Q: The target is a carboxypeptidase regulatory-like domain-containing protein from Gimesia.

Target sequence: MKIISFEKKIVCCLLVLAGLTGCSGGQSLPDLTSVTGSVILDGSPLPSANVLFQPQQGKTAFAMTDENGKFELMYNQDSTGATPGSYTVKISKEKNPEEPGNELLPAKYNEKSTLSADVKADQENDFQFDLTSK

Starting nanobody, numbered sequentially along the chain: QVQLVESGGGLVQAGGSLRLSCAASGFTISTKQTWWYRQAPGKEREWVAAIYNEYDFAWYADSVKGRFTISRDNAKNTVYLQMNSLKPEDTAVYYCNVRNFVFTANSESYWGQGTQVTVSA

Computed backbone of the complex, before any changes:
């Protein structure tokens, strides 16, 4: 006789745990790896520049360079990094923030970007972008 | 119909606080960047604070760092400017500007009508 009814020890766990999947509104975080780098313009650090890592598929990662031209990518408001893969990199800075829409950098770094980066799992991802104003 | 409406301006004593709102209708701000500008009489317009809405990433002009805070509520399609420790030199018309965070020749930019902030000594 196979009366394995010991599992009927209804440890009363049942009533509160009904669908503790109430957090189904959020997506699980992909595997992120840290991505850092720097932006140089005409041999000098470029502060306050926007840096986008745009994948063919998935979420664009964003950063802004600091006063030393360095950046760390943000995946979203809560997480840093990016997923491994190939990215088109776009870098922009307004020439004068008082006059919106005035791009400082040549189009080959933003609208018509030729910049790229390969983000790899399990290794350091630190990229330097040496730009020229010409 | 696309519209940005600033509100929350007014008259306040030095050391006081105001909260400005920039409410958008006819488009969604969640993937955009929002900037606050101000213009005092006889002066050039200057930027004050900005936020990339999607990343909740904010930055500030030196003259307001530590006193002003920009924030957004994507569900309400609204950006806020909390202004604390106000000084007479903060007196200006405050404008919001929303633009695409897209590096294309086709970037659209929207301006509100402005809201007056007056800080008395």

A: All structures and binding effects here are model predictions, and experiments might show otherwise.

Q: What does mutating the binder's Glu54 to Gln, in CDR2, do?

A: It is predicted to be harmful. Glu54 forms a salt bridge with the target's Lys59, whereas glutamine only grazes that lysine. The two side chains are similar in size, so the lost charge is the likely cause. Framework packing against the target's Pro97 and Glu98 also thins. The starting design remains the template for further mutations.

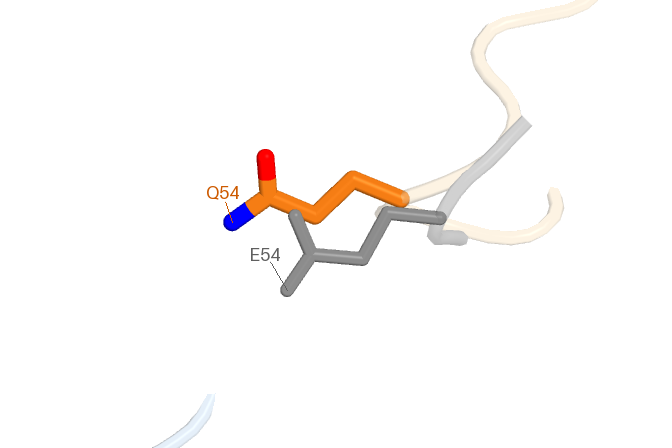
Glu54 to Gln, with the old binder laid onto the new pose: the old side chain is gray, the new one orange, and target residues, otherwise blue, are too distant to draw. These views use one predicted model apiece and draw its polar contacts as dashes; the discussion ignores those that don't recur across predictions.

Q: And Glu54 to Leu?

A: This is expected to reduce affinity greatly. Leucine cannot pair with the target's Lys59 and finds no lasting partner. The binder shifts: its Tyr55 loses a hydrogen bond to the target's Thr60 backbone, and its Trp35 and Trp47 leave the target's Pro97. New packing by CDR2 evidently fails to compensate.

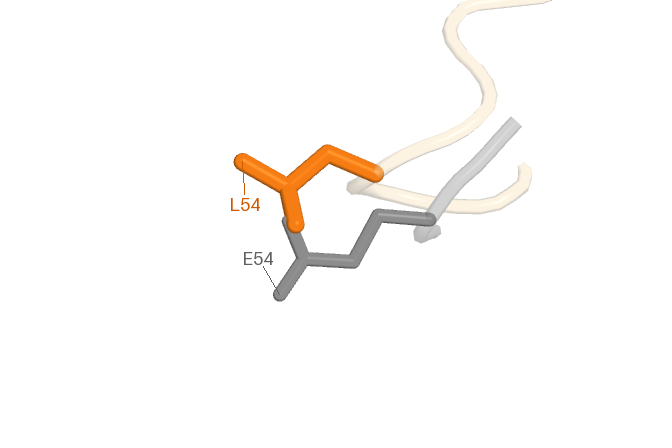
Glu54 to Leu, with the old binder laid onto the new pose and no target residue near enough to draw.

Q: What about Tyr52 to His, also in the binder's CDR2?

A: It is predicted to be helpful, and this variant becomes the template. Tyrosine lies against the target's Asn50 and Phe62 and hydrogen bonds to Asn50. Histidine keeps only the Phe62 contact in this model, while the binder's Phe103 gains one with the target's Glu103. A smaller polar ring may fit more easily, but the contacts do not clearly explain the gain.

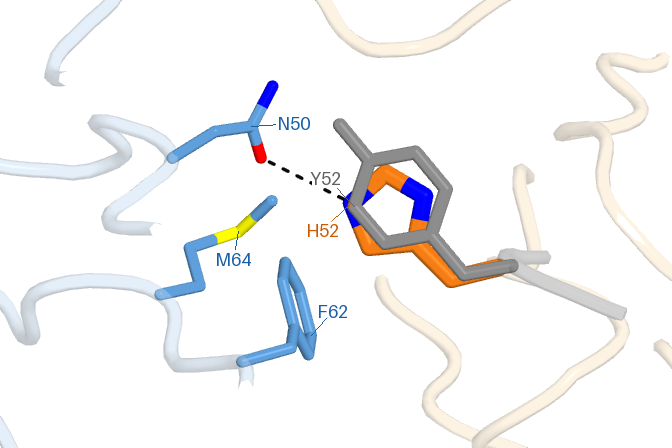
Tyr52 to His, with the target's Asn50, Phe62 and Met64.

Q: How does Phe101 to Met, in the binder's CDR3, fare?

A: It is expected to enhance affinity, so it joins His52 in the template. Phenylalanine rests on the target's Leu52 and Phe62. Methionine gives up Leu52 but stays on Phe62, and its backbone hydrogen bonds to the target's Asn50. A flexible hydrophobic side chain may let the main chain settle where that bond can form.

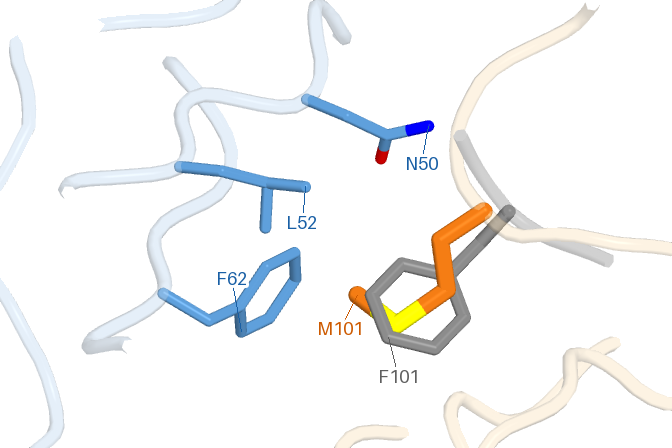
Phe101 to Met, with the target's Asn50, Leu52 and Phe62.

Q: Further along that loop, what comes of Thr104 to Ile?

A: The mutation is predicted to be very harmful. Threonine sits against the target's Glu111, while isoleucine makes no consistent contact. Packing changes elsewhere too, with the binder's Tyr55 leaving the target's Met74 and Asn76. A small polar residue probably suits the neighboring carboxylate better than a bulkier hydrocarbon does.

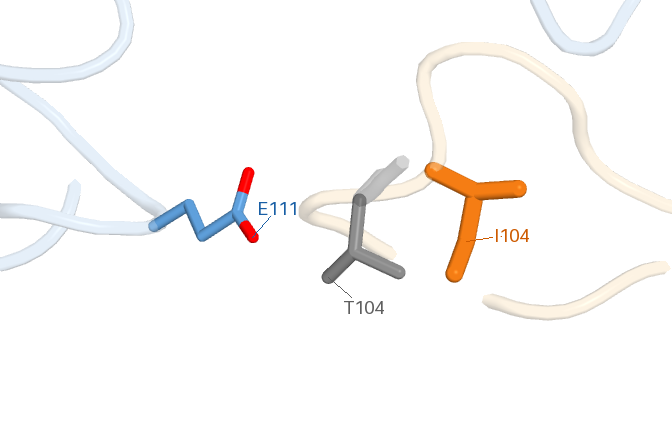
Thr104 to Ile, with the target's Glu111.

Q: What if the binder's Arg99, also in CDR3, is mutated to Met?

A: Affinity is expected to fall sharply. Arginine forms a salt bridge with the target's Glu94 and lies along its Pro100. With methionine, the binder cannot be placed reliably on the target. Methionine is long and flexible but neutral, which suggests that the charge matters.

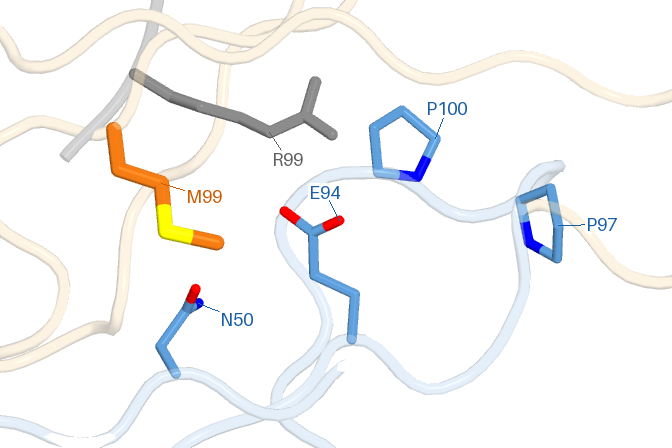
Arg99 to Met, with the target's Asn50, Glu94, Pro97 and Pro100.

Q: Back in CDR2, what does Glu54 to Ile do?

A: It is predicted to be very harmful. Isoleucine cannot replace the salt bridge to the target's Lys59, and the binding arrangement becomes uncertain. As with glutamine and leucine, the missing charge is a plausible cause, and the nonpolar replacements fare worse than the polar one.

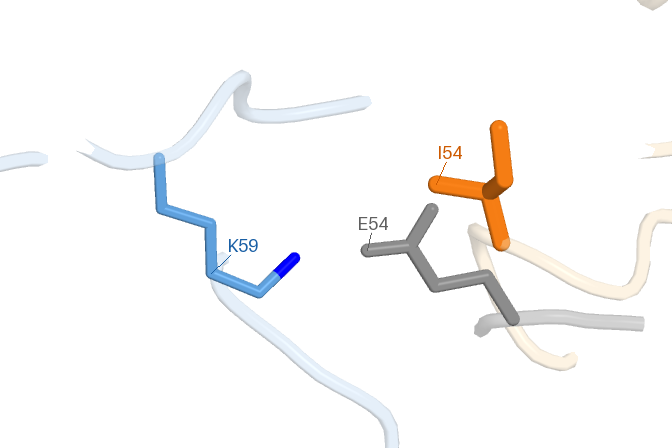
Glu54 to Ile, laid onto the template's pose, with the target's Lys59.

Q: And its neighbor, Tyr55 to Gly?

A: This is expected to reduce affinity severely. In the template, the tyrosine hydrogen bonds to the target's Thr60 backbone and nestles among its Phe62, Met74, Tyr75 and Asn76. The variant yields no dependable complex. Glycine has no side chain to fill that space and may also loosen the loop.

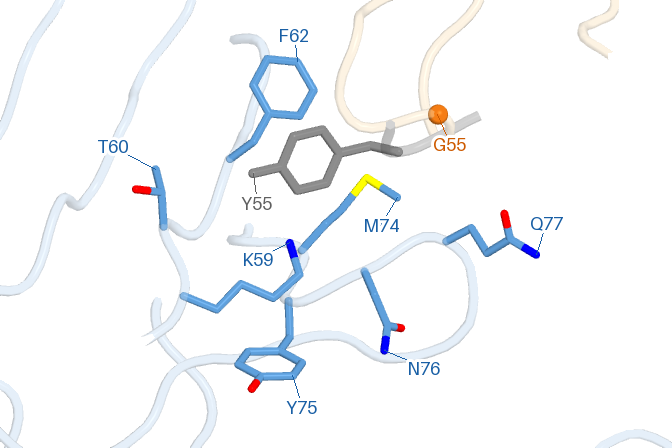
Tyr55 to Gly, laid onto the template's pose, with target residues including Thr60, Phe62, Met74, Tyr75 and Asn76.

Q: What about Phe57 to Tyr in the same binder loop?

A: It is predicted to be harmless but no real improvement, so the template keeps phenylalanine. Both rings contact the target's Phe62 and Met64, and tyrosine also reaches its Met74. The shared ring seems to do the work, and an added contact need not improve predicted affinity.

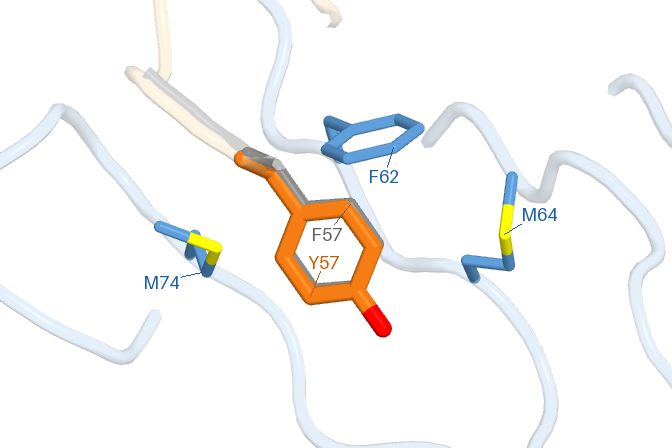
Phe57 to Tyr, with the target's Phe62, Met64 and Met74.

Q: How does mutating the binder's His52 to Leu turn out?

A: A large loss of affinity is expected. In the current template, which includes Met101, His52 hydrogen bonds to the target's Asn50 as well as touching its Phe62. Leucine keeps the Phe62 contact, but its side chain cannot hydrogen bond. Tyrosine and histidine both offer a ring with a polar group, which may be what this site prefers.

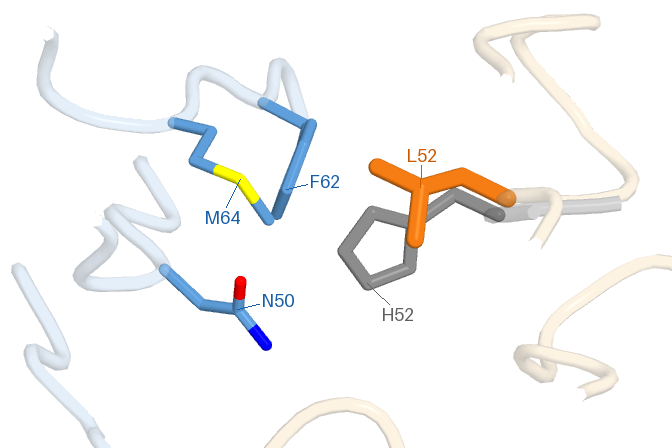
His52 to Leu, with the target's Asn50, Phe62 and Met64.

Q: What happens with Arg99 to Ser in the binder?

A: It is predicted to be very harmful. No trustworthy pose emerges, so new contacts cannot be assigned. Serine is polar but neutral, and is probably too short to replace arginine against the target's Glu94 and Pro100.

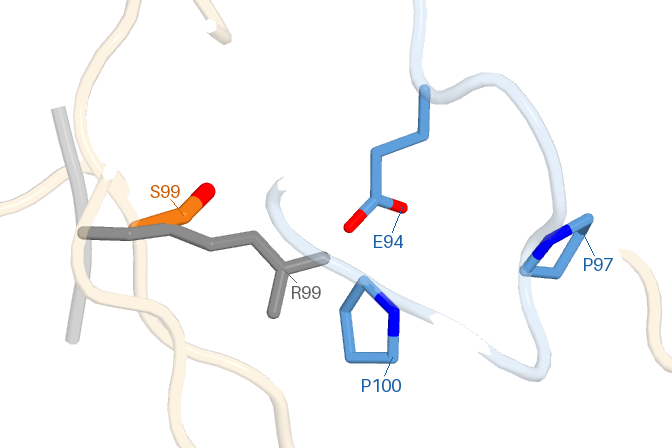
Arg99 to Ser, with the target's Glu94, Pro97 and Pro100.

Q: And Asn97 to Tyr, at the start of the binder's CDR3?

A: The variant is expected to have much lower affinity. Asparagine only brushes the target's Pro100, and tyrosine only brushes its Glu94. However, the binder's Trp35, Trp47 and Arg99 lose their packing against the target's Pro97, Glu98 and Pro100, respectively. The large ring may crowd this target loop away from its partners.

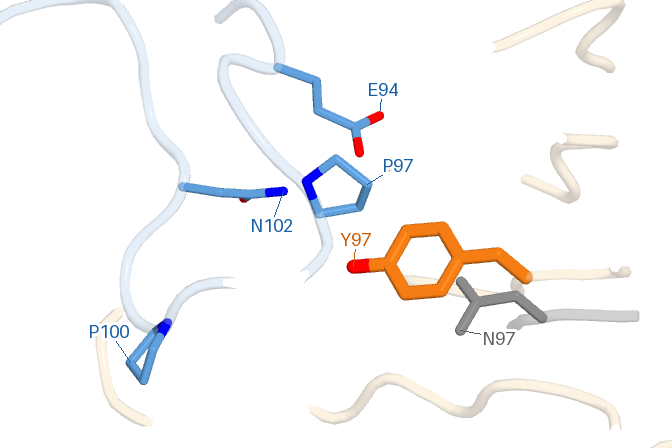
Asn97 to Tyr, with the target's Glu94, Pro97, Pro100 and Asn102.

Q: What does the binder's Tyr55 to Met do?

A: It is predicted to be very harmful. Methionine touches the target's Thr60 and Phe62 but loses the hydrogen bond to the Thr60 backbone and the contacts with Met74, Tyr75 and Asn76. The binder's Trp35 and Trp47 also lose contacts with the target's Pro97 and Glu98. Taken with glycine, this suggests that the site needs tyrosine's shape, its hydroxyl or both.

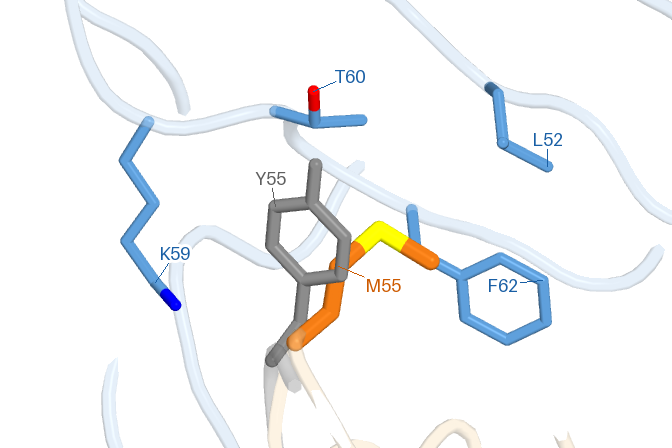
Tyr55 to Met, with the old binder laid onto the new pose, beside the target's Leu52, Lys59, Thr60 and Phe62.

Q: How about Arg99 to Val in the binder?

A: This is expected to reduce affinity greatly. The binder's position is left in doubt. Short, branched valine has neither the charge to pair with the target's Glu94 nor arginine's long stem to lay against Pro100.

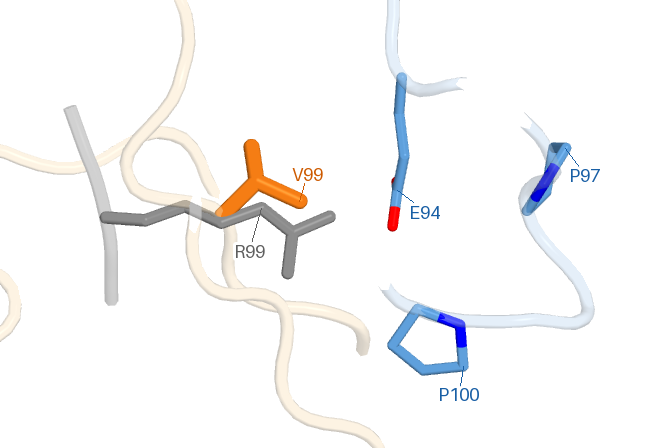
Arg99 to Val, with the target's Glu94, Pro97 and Pro100.

Q: And Arg99 to Leu?

A: It too is predicted to be very harmful, with no convincing complex. Leucine offers more hydrophobic surface than valine but still cannot form a salt bridge with the target's Glu94. Lost charge fits every replacement here, though arginine's reach may also count.

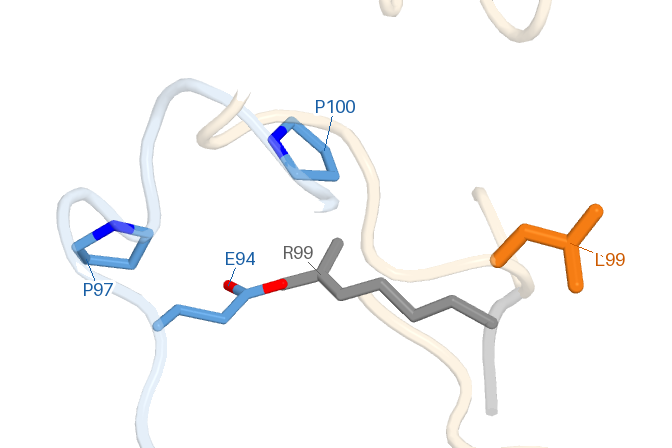
Arg99 to Leu, laid onto the template's pose, with the target's Glu94, Pro97 and Pro100.

Q: Which design comes out best overall?

A: The template carrying Tyr52 to His and Phe101 to Met. It is predicted to bind far better than the starting nanobody, and its interface is modelled with confidence.

Final sequence: QVQLVESGGGLVQAGGSLRLSCAASGFTISTKQTWWYRQAPGKEREWVAAIHNEYDFAWYADSVKGRFTISRDNAKNTVYLQMNSLKPEDTAVYYCNVRNMVFTANSESYWGQGTQVTVSA

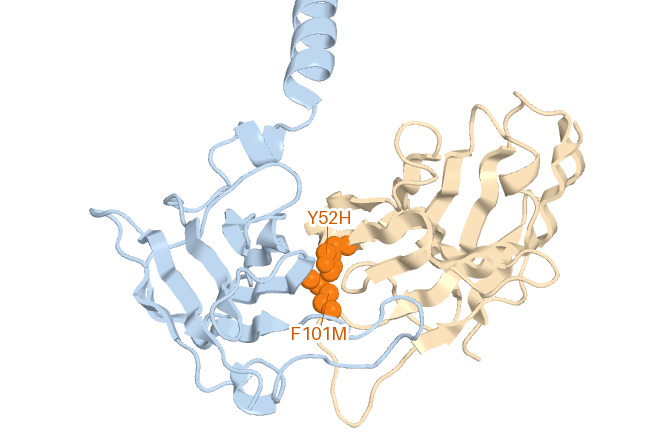
The whole final complex, with the target pale blue, the binder pale orange and the side chains of the binder's His52 and Met101 as orange spheres.

Q: What does this target want from a binder?

A: The predictions favor complementary charges: the binder's Glu54 against the target's Lys59, and the binder's Arg99 against the target's Glu94.

Around the target's Phe62, they favor packing combined with hydrogen bonds. The binder's Tyr55 bonds to the target's Thr60 backbone, while the binder's His52, a small polar ring, and the backbone of its flexible Met101 engage the target's Asn50. Either phenylalanine or tyrosine serves at binder position 57, and small, polar threonine suits position 104 beside the target's Glu111.

The binder's Trp35, Tyr37, Trp47 and Trp111 hold the target loop from Pro97 to Pro100, although no variant tests them directly. Nearby, binder position 97 does better with compact asparagine than with tyrosine.

In the binder, the predictions argue against neutralizing positions 54 or 99, putting aliphatic side chains at 52 or 104, removing the tyrosine at 55, or adding a bulky ring at 97.